Reshaping a minibinder against a Bacteroidota membrane protein

The surface covered by this binder, on a membrane protein from Bacteroidota, has two parts: a largely hydrophobic face formed by helices, and a neighbouring polar stretch of loops and strands rich in arginine, lysine and histidine.

Target sequence: MKTQDPIKTIMTAQVYTVQEDGDLHEVIHMFKKHKIRHVPVLKGKQLVGMISRTDINRLSFGALFENQQGTDETVLEMLSINEVMTSKIKVAQATQSIHEVAHIFTTEKFHTLPVVEDGNLVGIVSTTDVILYFLGKP

The binder was a 63-residue miniprotein whose first and third helices lay on the hydrophobic face, while a loop and the second helix reached the polar stretch.

Starting sequence: SRMIRRMAYLYIAIMEELGDNAGPEGEAEDAGDDSPAARRRRMLRRMARLLWPILLRYRLAHA

All structures here were computed, and each effect came from comparing predicted interfaces, with nothing measured. Every design was built on and judged against the baseline, the best binder up to that point. Changes always refer to binder residues.

E25H+R59P+A63L was predicted to weaken binding. In the second helix, H25 kept only a hydrogen bond to target R58, where glutamate had formed a salt bridge. P59 still touched target F134, and L63 reached target M1. The lost charge pair or the strain of proline in a helix could have been responsible.

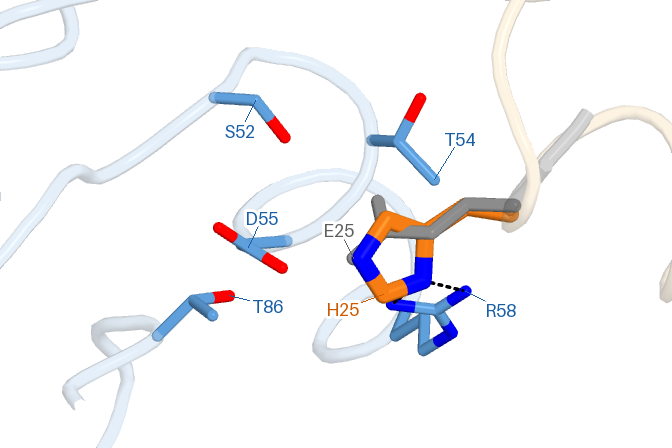
E25H beside target T54, D55 and R58, with the old side chain gray, the new one orange and target residues blue. The close-ups each come from a single predicted structure, whose polar contacts are dashed; the text counts only contacts that most of the models share.

Y11N+A22K was predicted to destabilize the complex severely. On the first helix, Y11 had hydrogen-bonded to target T127 and leaned on I131, while the backbone of loop residue A22 had bonded to target H111. The variant could not be placed reliably, so the loss of aromatic packing is only a possible cause.

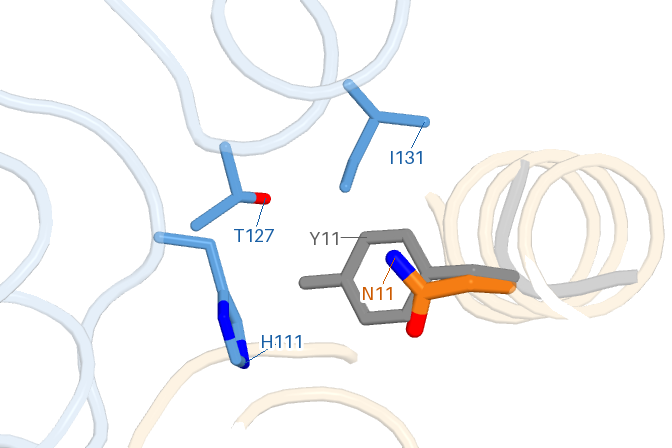
Y11N, overlaid on the baseline pose, near target H111, T127 and I131.

With E27Q+E29L+L60S, binding was predicted to weaken sharply. The changes removed the charge that paired E27 with target K109 and the leucine that rested against target T3 and H99; E29 had only grazed the target. No dependable binding geometry emerged to show which loss mattered.

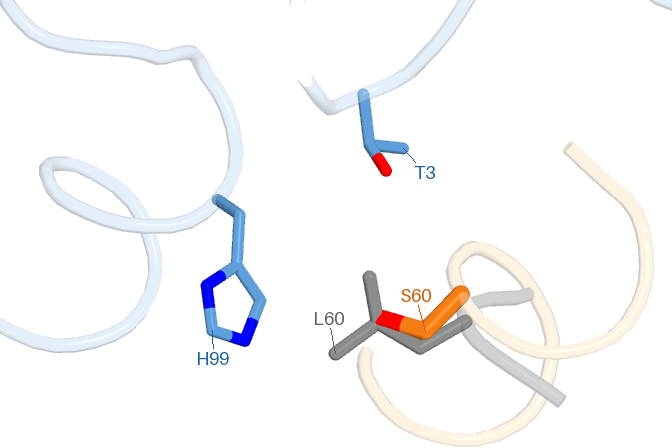
L60S, superimposed on the baseline pose, with target T3 and H99.

E25D+R49L+W52K was predicted to strengthen binding and became the baseline. On the third helix, W52 had covered a broad patch including target F105, V130 and I131. Lysine instead hydrogen-bonded to the backbone of target F105, E108 and F110, and to H111. Backbone carbonyls can cradle a lysine's charged tip, which may have repaid the lost packing. The shorter D25 gave up a salt bridge to target R58 but escaped the like charge of target D55 and bonded to target H38 and S52. L49 made little contact, though no single change can be credited.

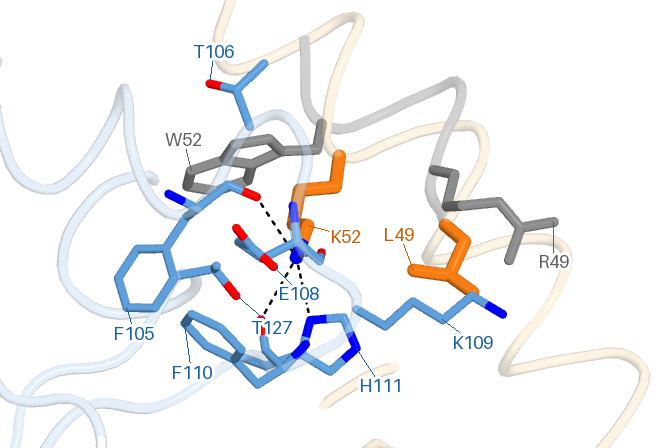
W52K and R49L near target F105, E108, K109, F110 and H111.

N21D+E29A was predicted to stabilize the complex, and both changes were carried forward. Target R37 had hydrogen-bonded to binder N21 and paired with binder E29. It now formed salt bridges with binder D21 and D25, and D25 also bonded to the backbone of target T54. Moving the negative charge from helix to loop apparently served this arginine better.

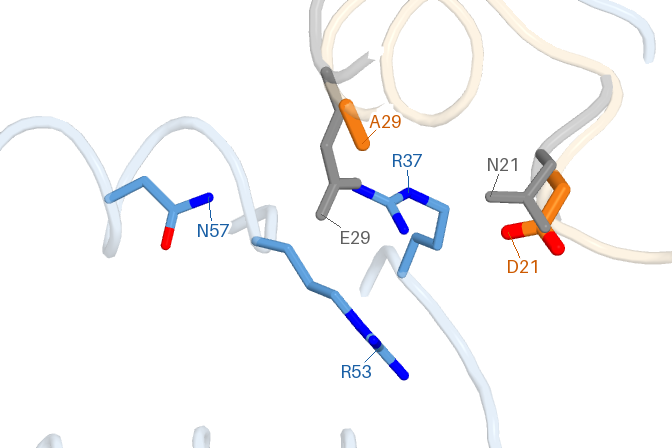
N21D and E29A with target R37, R53 and N57.

For A8V+Y9F, the prediction was greatly weakened binding. Both first-helix residues had rested on target L135, and Y9 had also hydrogen-bonded to target K137. Phenylalanine lacks tyrosine's hydroxyl, and valine is bulkier and less suited to a helix than alanine. Either might have hurt, but the variant's placement was too uncertain to tell.

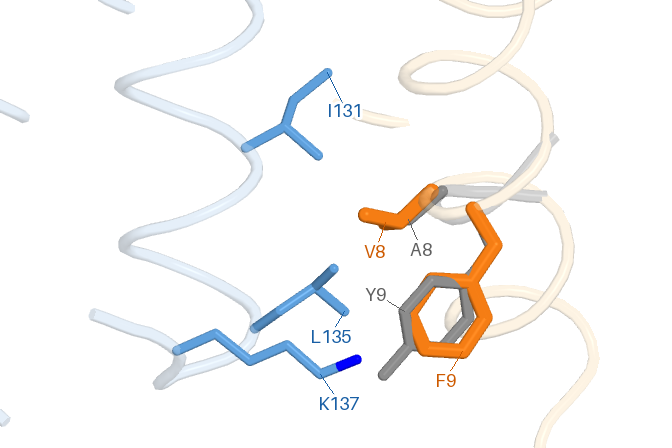
A8V and Y9F, laid over the baseline pose, beside target I131, L135 and K137.

M15A+G26S+A29L was predicted to destabilize the complex heavily. M15 had lain against target H111, whereas G26 and A29 had only brushed target R37. Trimming methionine may have left a gap, although there was no trustworthy arrangement in which to check this.

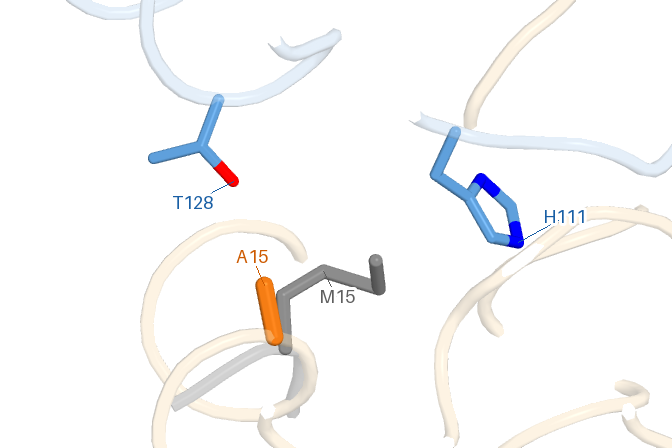
M15A, overlaid on the baseline pose, with target H111 and T128.

K52I+R57Q+R59K was predicted to weaken binding substantially. Isoleucine touched target T127 and I131 but could not replace lysine's hydrogen bonds. Q57 stayed against target T106, and K59 stayed against target F134 while losing arginine's bond to its backbone. Position 52 underwent the largest chemical change, making it the likeliest cause.

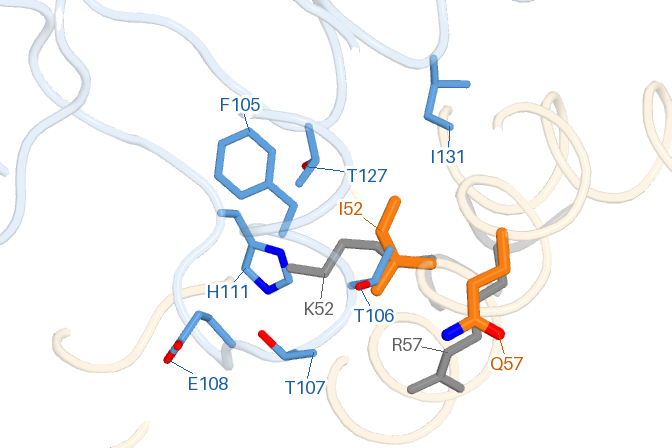
K52I and R57Q among target F105, T106, E108, T127 and I131.

On its own, P53R was predicted to strengthen binding, and it joined the baseline. Both proline and arginine merely skimmed target T106, so direct contact did not explain the gain. Removing a proline plausibly steadied the third helix right beside K52. Elsewhere, binder E27 gained a salt bridge to target K109, while K52 lost its hydrogen bond to target H111.

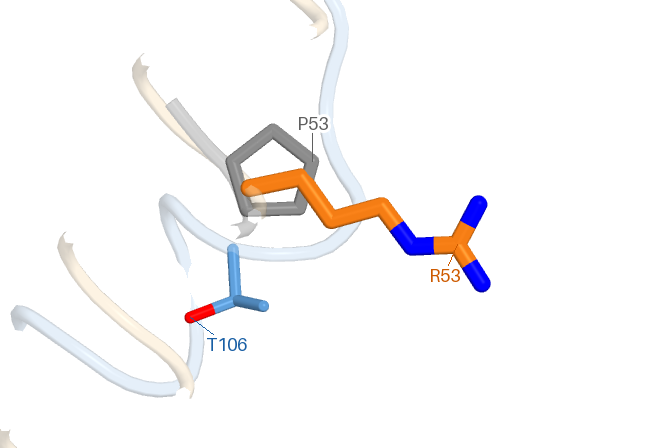
P53R next to target T106.

P24Y was predicted to destabilize the complex. Proline in the second helix had fitted against target K109 and F110, while tyrosine reached target H38, M50, T112 and P114. Its binder neighbour D25 lost links to target R37, S52 and T54, suggesting that the large ring found new contacts by displacing useful ones.

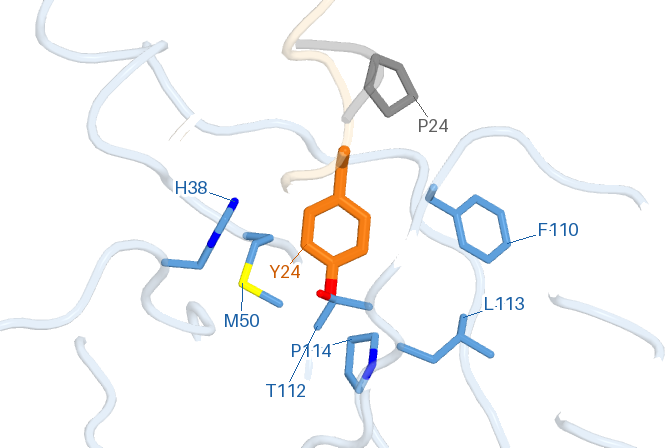
P24Y, with the old binder laid onto the new pose, near target H38, M50, F110 and P114.

A large predicted weakening of binding followed A48P. Position 48 hardly met target H111 before or after, yet binder D20 lost contacts with target I36 and R37, and D21 lost its salt bridge. Proline cannot donate a backbone hydrogen bond, so it may have distorted the third helix and altered how the whole binder sat.

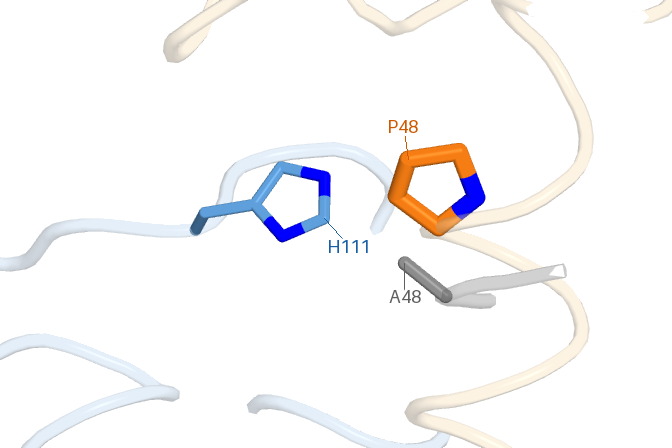
A48P beside target H111.

L56I was predicted to destabilize the complex markedly. Isoleucine kept contact with target A102, T106 and F134 but lost F105, and distant binder D25 shed several polar links. Branching closer to the backbone probably fitted this hydrophobic patch less well, despite the identical side-chain size.

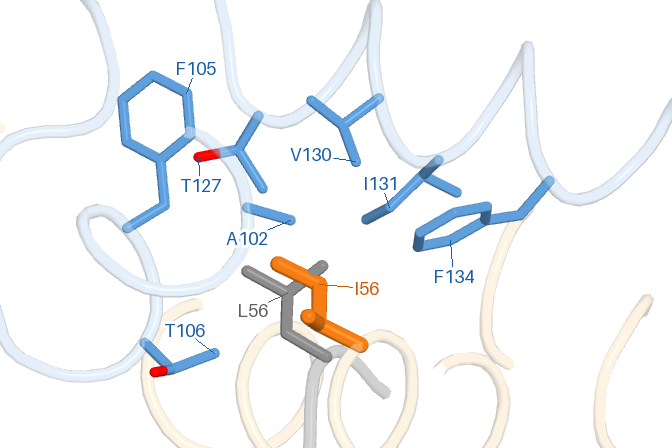
L56I with target A102, F105, T106 and F134.

A8K+I12F+D20E was predicted to weaken binding drastically. A8 and I12 had sat against target L135 and L132 respectively, and D20 had hydrogen-bonded to the backbone of target R37 and H38. All three replacements were larger and may have crowded close fits, but the variant had no reliable placement.

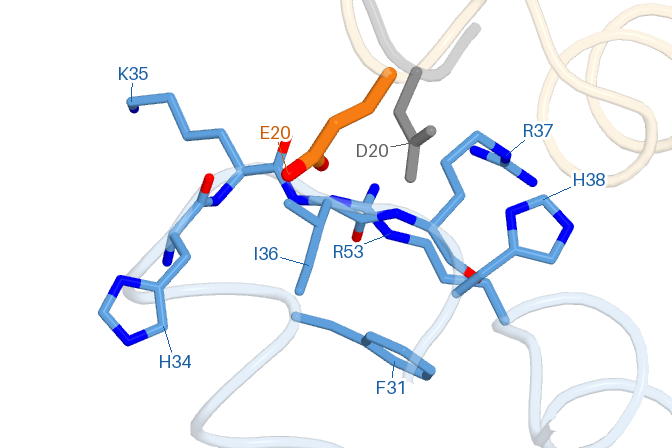
D20E, superimposed on the baseline pose, near target I36, R37 and H38.

D25E+K52W, which restored two starting residues, was predicted to destabilize the complex greatly. The binder shifted. Tryptophan recovered its broad packing at the expense of lysine's backbone bonds, and E25 left target R37 and S52 to pair with target R58, close to the like-charged D55. This supported the value of D25 and K52 together without separating them.

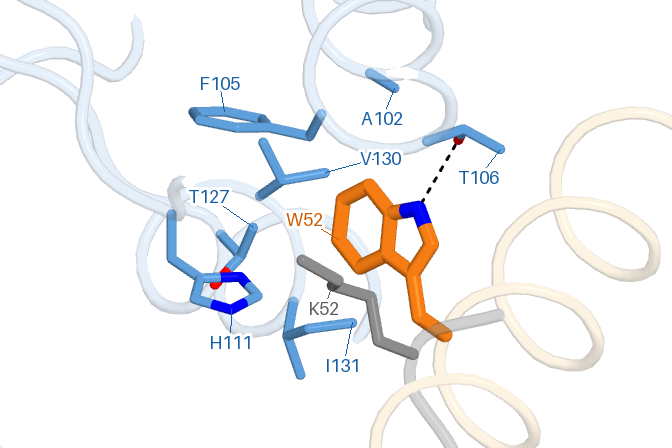
K52W amid target A102, F105, T106, V130 and I131.

A22G+G26E+R59F was predicted to leave binding about unchanged, and the baseline stood. F59 spread across target I131, F134 and L135, where arginine had touched only F134, while positions 22 and 26 remained peripheral. Binder D25 lost contacts with target R37, H38 and S52, so gains and losses may have cancelled.

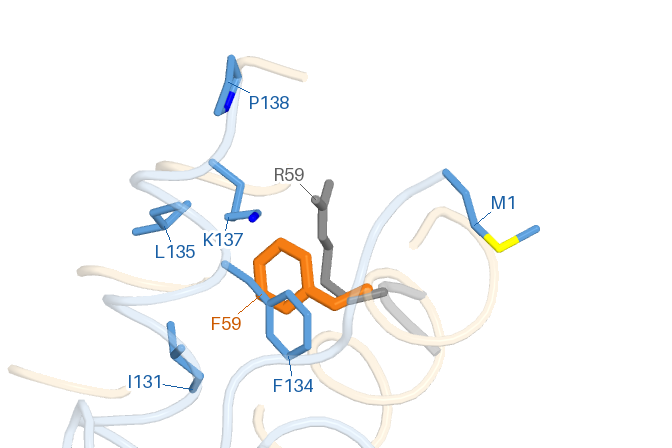
R59F beside target I131, F134 and L135.

With K52L alone, binding was predicted to weaken steeply. Leucine touched target T127 and I131, as isoleucine had, and the bonds to the backbone of target F105, E108 and F110 vanished. This isolated the importance of lysine and suggested that hydrophobic contact could not substitute for its charged tip.

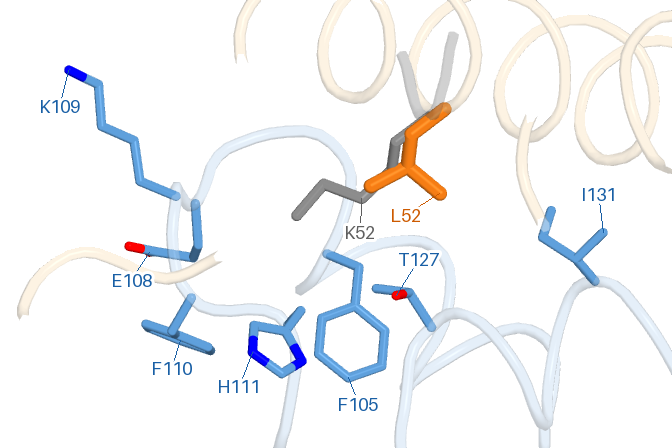
K52L with target F105, E108, F110, T127 and I131.

The best design overall carried N21D+E25D+E29A+R49L+W52K+P53R. Together these changes were predicted to strengthen binding greatly over the start, and the interface was modelled with confidence.

Final sequence: SRMIRRMAYLYIAIMEELGDDAGPDGEAADAGDDSPAARRRRMLRRMALLLKRILLRYRLAHA

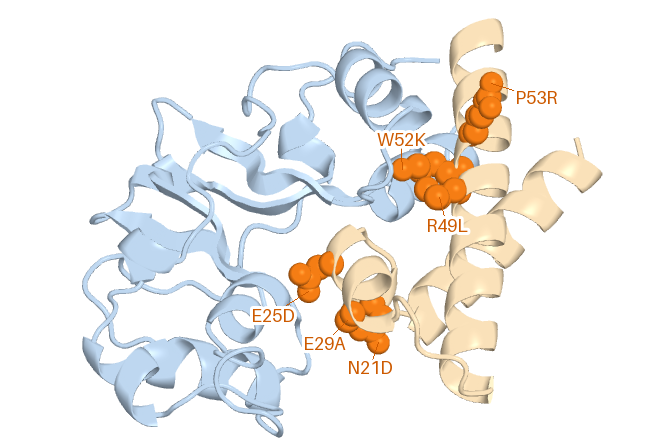
The final complex, with the target pale blue, the binder pale orange and side chains that differ from the start as orange spheres.

Against this target, the predictions favored precisely placed polar groups supported by hydrophobic packing. The clearest preference was for lysine at binder position 52, bonding to the backbone of target F105, E108 and F110. Short acidic side chains at binder positions 20, 21 and 25 suited the region around target R37, H38 and S52, although none was varied alone.

Single changes also favored leucine over isoleucine at 56 and compact proline over tyrosine at 24. On less direct evidence, the predictions favored keeping binder A8, Y9, Y11, I12 and M15 against the target face running from H111 to L135, binder L60 against target H99, and binder E27 opposite target K109. They argued against hydrophobic residues at 52, proline at 48 or 53 in the third helix, and assuming that a similar or larger side chain would fit as well as the one it replaced.